# Mutating a nanobody against a DUF6883 protein

The target is a DUF6883 domain-containing protein from Chromatiaceae. The site combines helices, strands and loops, mixing charged side chains with aromatic and aliphatic ones.

Target sequence: MKIPNYSNAVVEARKVADYLLSLKHPEGESKARFFLGWGFSRRRWQLLASALTKHAEENDYSAAIQGKHGTKYVVVGSISAPKGTTPPIKTIWMVDDEEEYPRLITAYPES

Starting nanobody: EVQLVESGGGLVQAGGSLRLSCVASGISLGFDDLAWYRQPPGNERDWVATIIDSFTSYADSVKGRFTVSRDNAKNTLYLQMNSLEPEDTATYYCWDKVDEIWGQGTLVTVSS

Predicted structure:
């Protein structure tokens, strides 16, 4: 079963460019090293944003958990990376209370 | 009610150890992106460590001395602090990035 309203999933530009692809963010640097190492780049941040929305569209969620602000969804599956690899990743999405669309919270390698 | 509650802080001599706990209630920490931060007296809140599943990372100032871990059955995040130094004196907070919730903090004082 896919996350609800996956065709309208949102990946915010700041989440990608200033966190997941930023070596300057102390908390996010380790995640950025993975995505940059797979060939994503801040200059073409839209490629990662598109890969993350496609990840939610193509894979079933593995968990749905009640959070403070809504329902959290965990999605596991591979993404197509610019270097030609298909690394497995985990994405976490929130459907806020009173909202209908999922928004990306974070993404990182699946181990 | 949704909250994170830290405990385990206190006064310890330099070179000593403490284990901090952060217990969640009203939510499952599950697979959340969790972190420890600390705020030294008179300073801003600084990142200390992050755990996501089994993936961990640490600020350079604590590498090799601190270990973050989680016990999903107990809905608890831990920070094991070894070889404590006076500069580690701070209020320590747990942070759930997914739910965007801070804990209330637990004070750690390291005496020389």
């Amino acid at each position: 079963m896919k996350i609800p309203n996956y065709s309208n999933a949102v990946v915010e530009a700041r989440k990608v460019a200033d966190y997941l692809l930023s070596l300057k963010h102390p908390e996010g640097e380790s995640k950025a090293r993975f995505f940059l190492g797979w060939g994503f780049s801040r200059r073409r941040w839209q490629l990662l944003a598109s890969a993350l929305t496609k990840h939610a569209e193509e894979n079933d969620y593995s968990a749905a958990i009640q959070g403070k602000h809504g329902t959290k969804y965990v999605v596991v599956g591979s993404i197509s990376a610019p270097k030609g690899t298909t690394p497995p990743i985990k994405t976490i999405w929130m459907v806020d209370d009173e909202e209908e669309y999922p928004r990306l919270i974070t993404a990182y390698p699946e181990s | 009610e949704v909250q994170l509650v830290e405990s385990g802080g206190g006064l310890v001599q330099a070179g000593g150890s403490l284990r901090l706990s952060c217990v969640a209630s009203g939510i499952s920490l599950g697979f959340d992106d969790l972190a420890w931060y600390r705020q030294p007296p008179g300073n801003e809140r600084d990142w200390v460590a992050t755990i996501i599943d089994s993936f961990t990372s640490y600020a350079d100032s604590v590498k090799g001395r601190f270990t973050v871990s989680r016990d999903n059955a107990k809905n608890t995040l831990y920070l094991q602090m070894n070889s404590l130094e006076p500069e580690d004196t701070a209020t320590y907070y747990c942070w759930d990035k997914v739910d965007e919730i801070w804990g209330q903090g637990t004070l750690v004082t390291v005496s020389s």

Every structure and outcome here is computed, with nothing measured. Numbering is sequential along each chain, not an antibody scheme. All mutations are in the nanobody, and each mutant is built on and compared with the working design, the best so far.

## D99→E

Problem: If we make D99→E, do we lose predicted affinity?

Solution: Yes, predicted affinity falls. In CDR3, D99 forms a salt bridge with target K72 and hydrogen-bonds to the backbone of target K68. The mutant has no reliable pose. Glutamate keeps the charge, so its extra length may be what fits poorly.

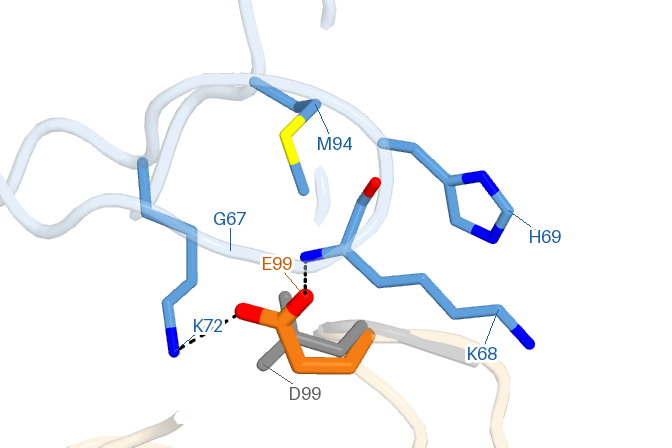
D99→E near target K68, H69 and K72, with the old side chain gray, the new one orange and target residues blue. The close-ups each come from a single predicted structure, whose polar contacts are dashed; the text goes by what most predictions agree on, which may be fewer bonds.

## F31→Q and D99→M

Problem: Is F31→Q with D99→M a predicted improvement or regression?

Solution: A regression. F31 in CDR1 rests against target A63 and V74, while D99 pairs with target K72. The mutant cannot be placed with confidence. It gives up both an aromatic ring and a charge, and either could matter.

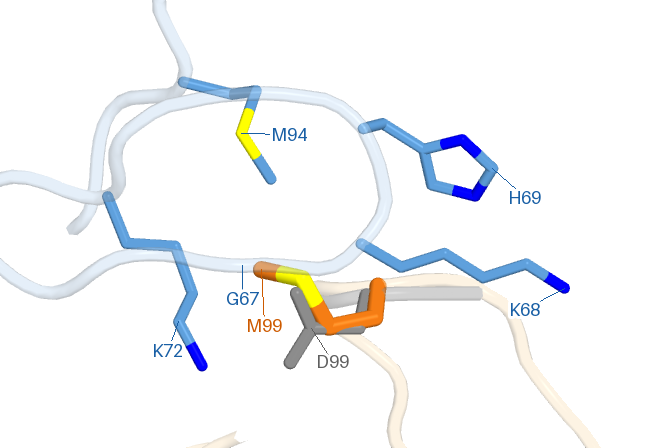
D99→M laid onto the earlier pose, near target K68, H69 and K72.

## D32→R

Problem: Is the computed effect of D32→R on affinity positive, negative or null?

Solution: Negative. D32 in CDR1 also forms a salt bridge with target K72. Arginine would put a positive charge beside that lysine, which may explain why no dependable pose emerges.

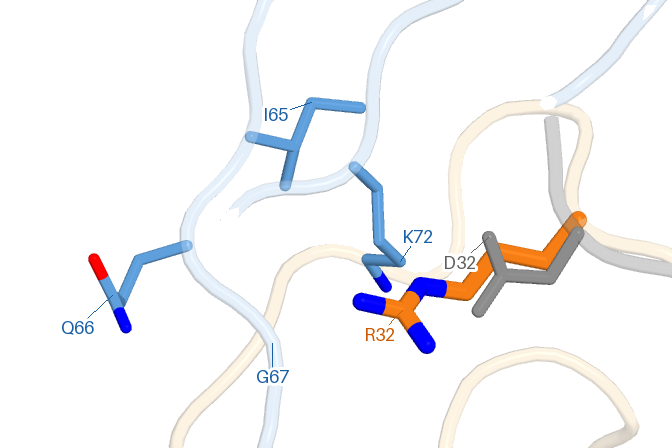
D32→R laid onto the earlier pose, near target I65 and K72.

## G30→I and K97→R

Problem: True or false: G30→I with K97→R is predicted to favor binding.

Solution: True, and this becomes the working design. In CDR1, G30 has no stable contact, whereas I30 packs against target I65, V74 and I92. In CDR3, R97 keeps the lysine's contact with target Y19 and adds a hydrogen bond to it, packing on target T106 and a salt bridge with target E27, despite nearby positive charges.

The pose shifts, and binder D32 trades target K72 for K90 and Y108. Both the hydrophobic packing and arginine's broader bonding reach could contribute.

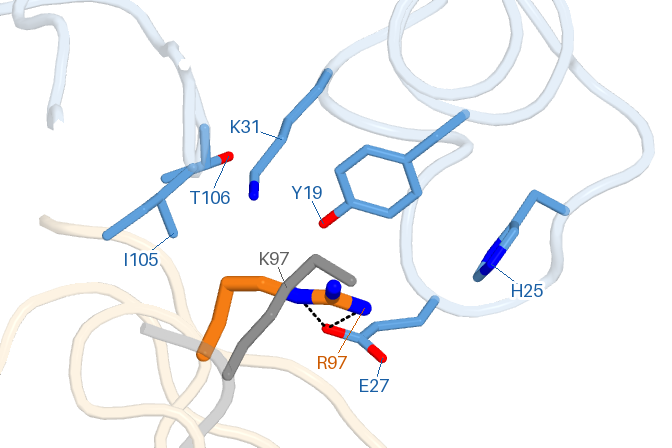
K97→R among target Y19, E27, K31 and T106.

## S57→T

Problem: Will S57→T let the modelled binder engage the target more strongly?

Solution: No, less strongly. S57 in CDR2 only grazes target S30, yet the mutant has no trustworthy pose. The contacts do not explain this.

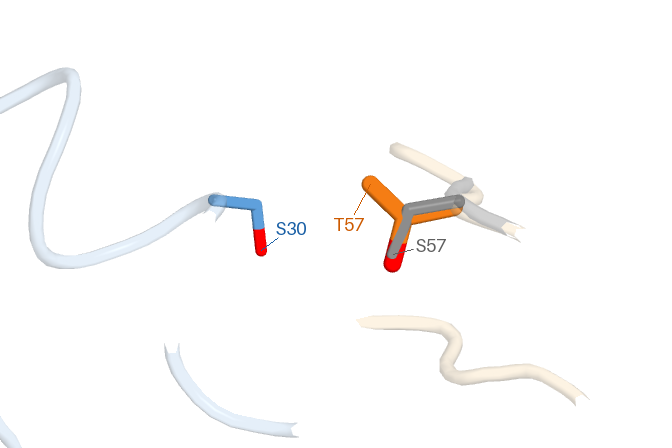
S57→T laid onto the earlier pose, beside target S30.

## D32→W and D53→Y

Problem: Would you expect D32→W with D53→Y to loosen the binder's hold?

Solution: Yes, the predicted hold loosens greatly. D32 bonds with target K90 and Y108, and D53 in CDR2 hydrogen-bonds to target S111. The mutant's placement is uncertain. Large rings may crowd these polar contacts, though neither mutation is tested alone.

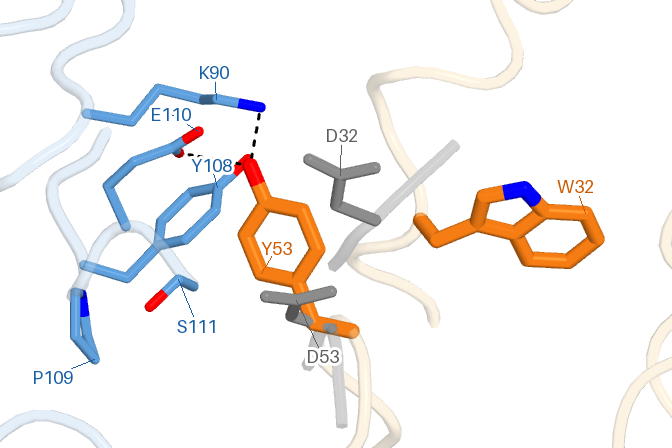
D32→W and D53→Y near target K90, Y108 and S111.

## R97→F

Problem: Does R97→F cost us predicted affinity?

Solution: Yes, it falls, and no convincing pose remains. Phenylalanine could in principle pack against target Y19, but it cannot reproduce arginine's hydrogen bond there or its salt bridge with target E27. Those polar links probably matter.

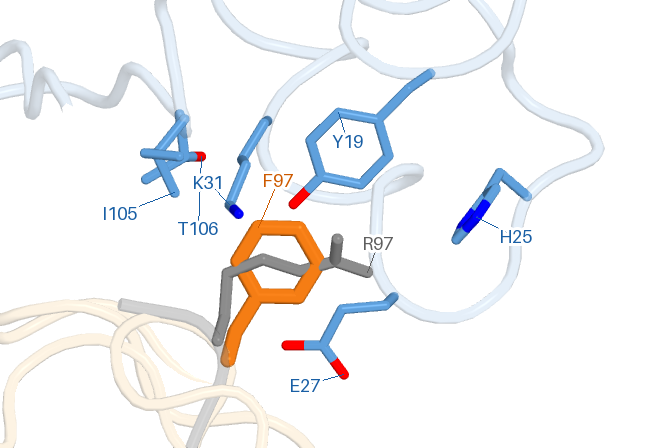
R97→F near target Y19, E27 and T106.

## F55→H and S57→T

Problem: For modelled binding, is F55→H with S57→T an improvement or a regression?

Solution: A large regression, with no reliable pose. F55 in CDR2 packs against target F34, while S57 brushes target S30. S57→T alone does less harm, suggesting that the more polar histidine is a poorer partner for F34.

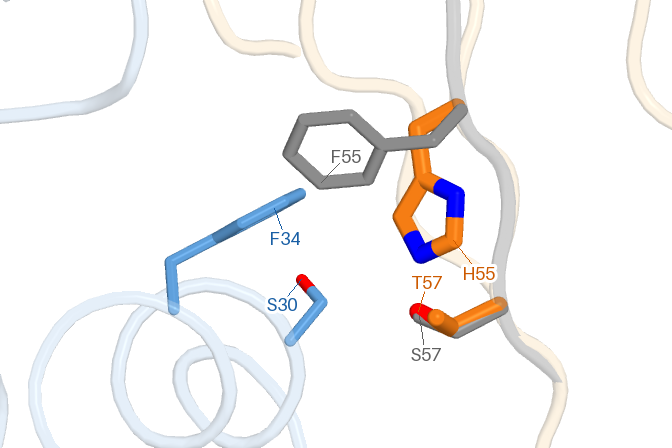
F55→H and S57→T laid onto the earlier pose, near target S30 and F34.

## I30→P and I52→V

Problem: Is the predicted effect of I30→P with I52→V positive, negative or null?

Solution: Positive, and both mutations enter the working design. Of isoleucine's hydrophobic partners, P30 keeps only target V74. V52 in CDR2 packs on target K31 and Y108, as I52 does. Elsewhere, binder D33 gains a hydrogen bond to target T106, and the backbone of binder V98 gains one to target K72. Proline may stiffen CDR1 helpfully, but the credit cannot be divided.

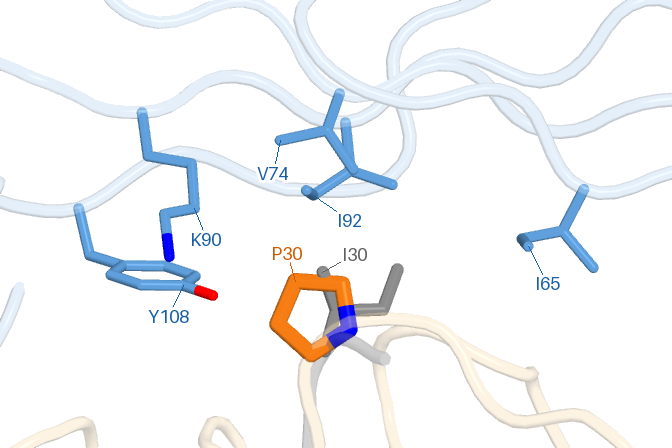
I30→P near target I65, V74 and I92.

## D32→L and R97→H

Problem: True or false: D32→L with R97→H would favor binding in the model.

Solution: False; it would disfavor predicted binding. L32 only skims target K90 and Y108, without aspartate's bonds. H97 still packs on target Y19 and T106, but loses the hydrogen bond to Y19 and holds target E27 by a hydrogen bond instead of a salt bridge. Weaker charge pairing is a plausible cause.

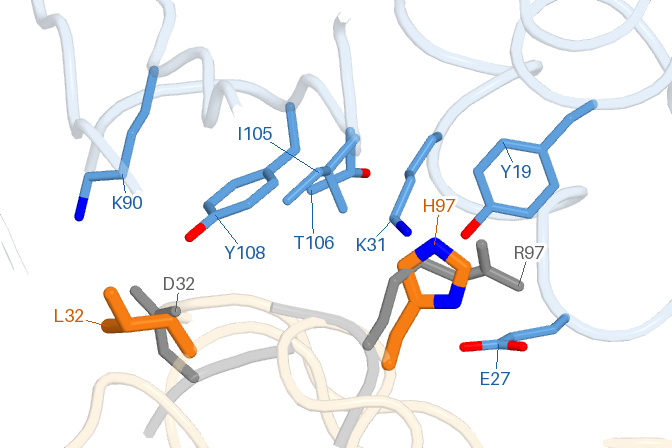
D32→L and R97→H near target Y19, E27, K90 and Y108.

## S57→G and E100→D

Problem: Are S57→G and E100→D together predicted to strengthen engagement?

Solution: No, they weaken it greatly, leaving the pose unresolved. E100 in CDR3 forms salt bridges with target K72 and R103 and packs on target I105. Aspartate may be too short for this, though glycine could also unsettle CDR2, where S57 makes little contact.

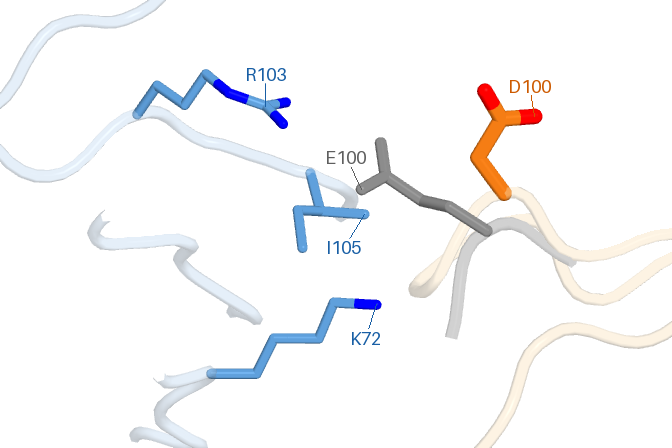
E100→D laid onto the earlier pose, near target K72, R103 and I105.

## D33→W and R97→T

Problem: Would you expect D33→W with R97→T to loosen the hold?

Solution: Yes, the modelled hold loosens sharply, and no credible pose appears. D33 in CDR1 pairs with target K31 and hydrogen-bonds to target T106, while R97 pairs with target E27. Neither replacement can form a salt bridge, and tryptophan may also be too bulky.

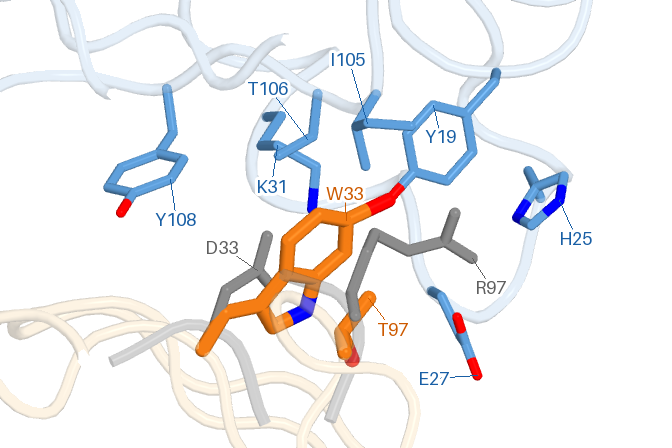
D33→W and R97→T near target Y19, E27, K31 and T106.

## V52→Y

Problem: If we make V52→Y, is predicted affinity lost?

Solution: No, it rises greatly, and this mutant becomes the working design. Y52 keeps valine's packing on target K31 and Y108, extends it to target F34 and P109, and hydrogen-bonds to target S30 and the K31 backbone. Neighboring binder D53 now packs on target Y108 and E110. Tyrosine appears to fill room that valine leaves empty, while its hydroxyl finds polar partners.

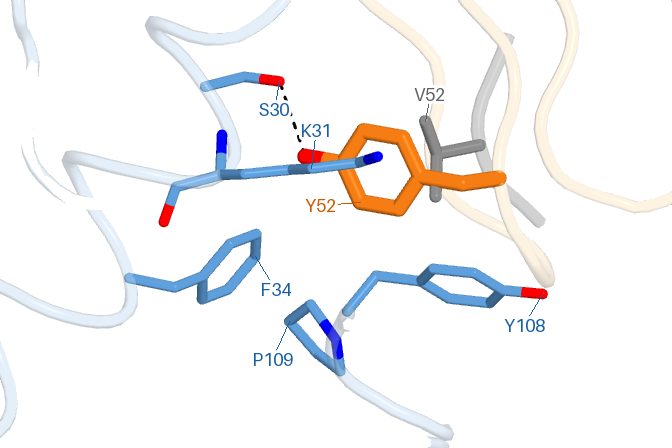
V52→Y among target S30, K31, F34, Y108 and P109.

## F55→L and D99→F

Problem: Is F55→L with D99→F a computed improvement or regression?

Solution: A large regression. F55 lies against target F34, P109 and S111, whereas L55 keeps no lasting contact. F99 packs on target K72 but cannot pair with its charge. Binder P30 also loses target V74 and I92, so the disruption spreads beyond the mutated residues.

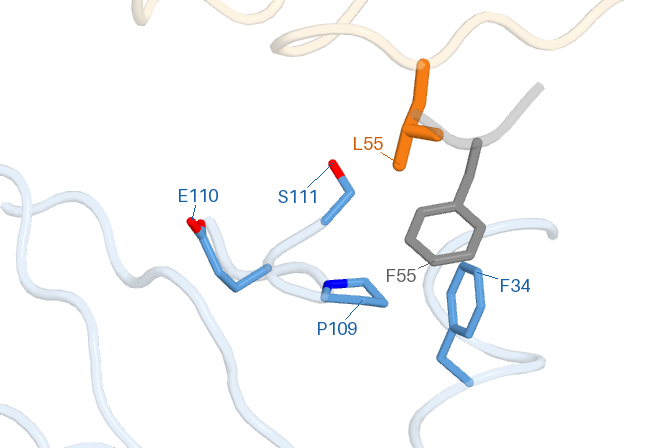
F55→L near target F34, P109 and S111.

## D33→G and S54→D

Problem: Is the modelled effect of D33→G with S54→D positive, negative or null?

Solution: Strongly negative. Glycine gives up D33's contacts with target K31, T106 and Y108. In CDR2, D54 keeps serine's hydrogen bond to target S111, so D33→G is the likelier cause, though it is not isolated. Binder P30 again loses its packing.

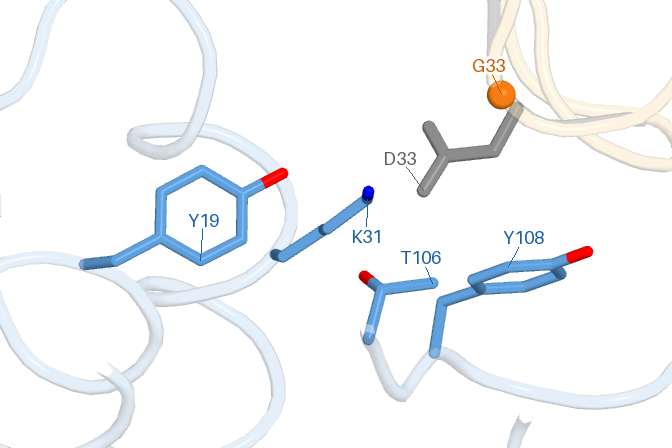
D33→G near target K31, T106 and Y108.

## D53→E

Problem: True or false: D53→E is predicted to favor binding.

Solution: False; predicted binding is about the same, and D53 stays. Glutamate gains a salt bridge with target K90 but loses the hydrogen bond to the backbone of target S111, and it remains near the like-charged target E110. The gain and loss may cancel.

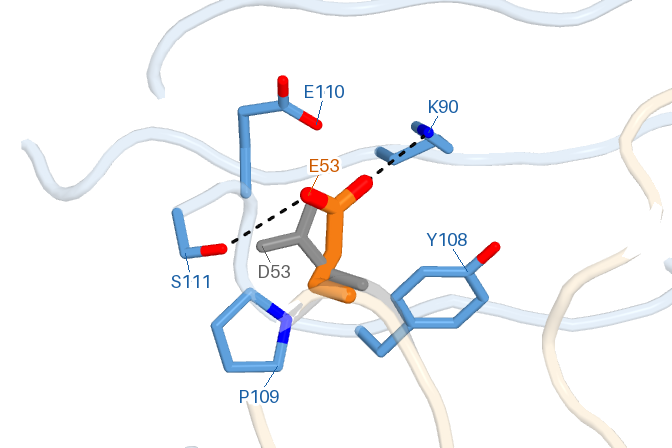
D53→E near target K90, Y108, E110 and S111.

## D33→E and F55→L

Problem: Will D33→E with F55→L give stronger predicted engagement?

Solution: No, much weaker. E33 keeps the bonds to target K31 and T106 and adds one to target Y19, but no longer packs on T106 or Y108. L55 retains only target F34. Binder L29 and P30 lose contacts too. Preserving charge and hydrophobicity seems insufficient when the shapes change.

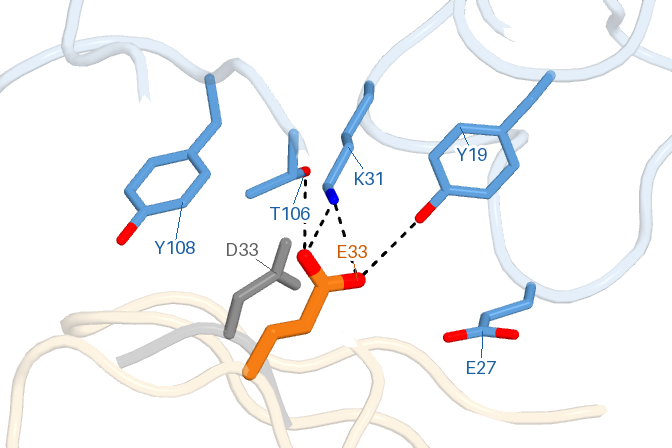
D33→E near target Y19, K31, T106 and Y108.

## I27→V

Problem: Would you expect I27→V to loosen the binder's hold?

Solution: No, the predicted hold is about unchanged, and I27 stays. Either side chain at this CDR1 position makes only glancing contact with target I65, so trimming it probably matters little.

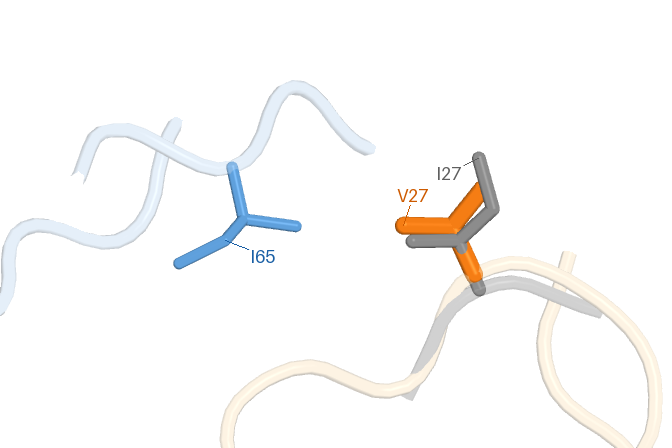
I27→V beside target I65.

## D33→E and Y52→I

Problem: If we make D33→E and Y52→I, do we lose computed affinity?

Solution: Yes, it falls steeply. E33 again keeps its salt bridge while losing packing. I52 touches only target Y108, giving up tyrosine's hydrogen bonds and wider packing. This fits the benefit of V52→Y, although D33→E may share the blame.

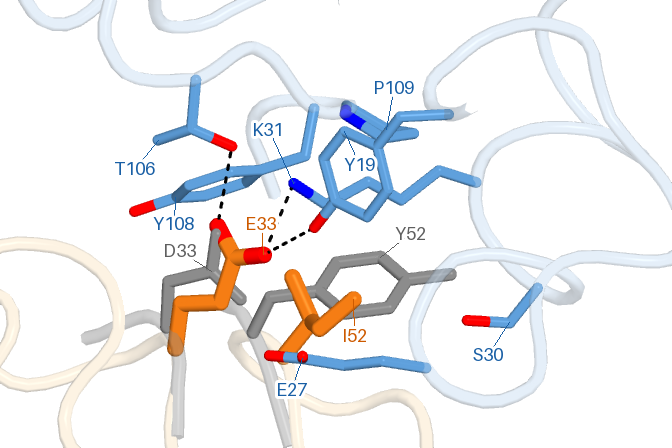
D33→E and Y52→I near target S30, K31, T106 and Y108.

## What this target wants

The best design carries G30→P, I52→Y and K97→R. Its interface is confidently modelled, and it is predicted to bind far better than the start.

Final nanobody: EVQLVESGGGLVQAGGSLRLSCVASGISLPFDDLAWYRQPPGNERDWVATIYDSFTSYADSVKGRFTVSRDNAKNTLYLQMNSLEPEDTATYYCWDRVDEIWGQGTLVTVSS

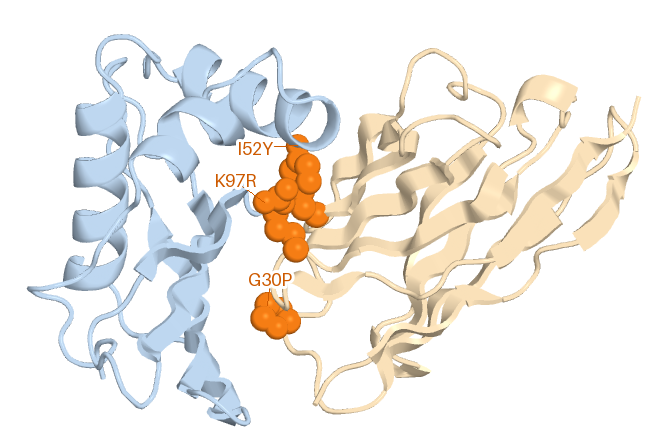
The final complex, with the target pale blue, the binder pale orange and side chains that differ from the start as orange spheres.

The predictions most clearly favor tyrosine at binder position 52, packing between target K31, F34, Y108 and P109 while making hydrogen bonds. They also favor keeping F55 against target F34, and a nonpolar residue at position 30, here proline, against target V74 and I92. Framework Y37 and W47, never varied, contact target E27.

Around this packing, the models favor matched charges: binder R97 with target E27, and binder D32, D33 and D99 with target K90, K31 and K72 respectively. Much of that evidence comes from paired mutations, so individual contributions are uncertain.

Position 53 tolerates either acid, and position 27 tolerates valine. The predictions argue against removing or reversing the paired charges, shrinking the aromatics at 52 and 55, or assuming that a conservative swap is safe, since D99→E and S57→T each lower predicted affinity on their own.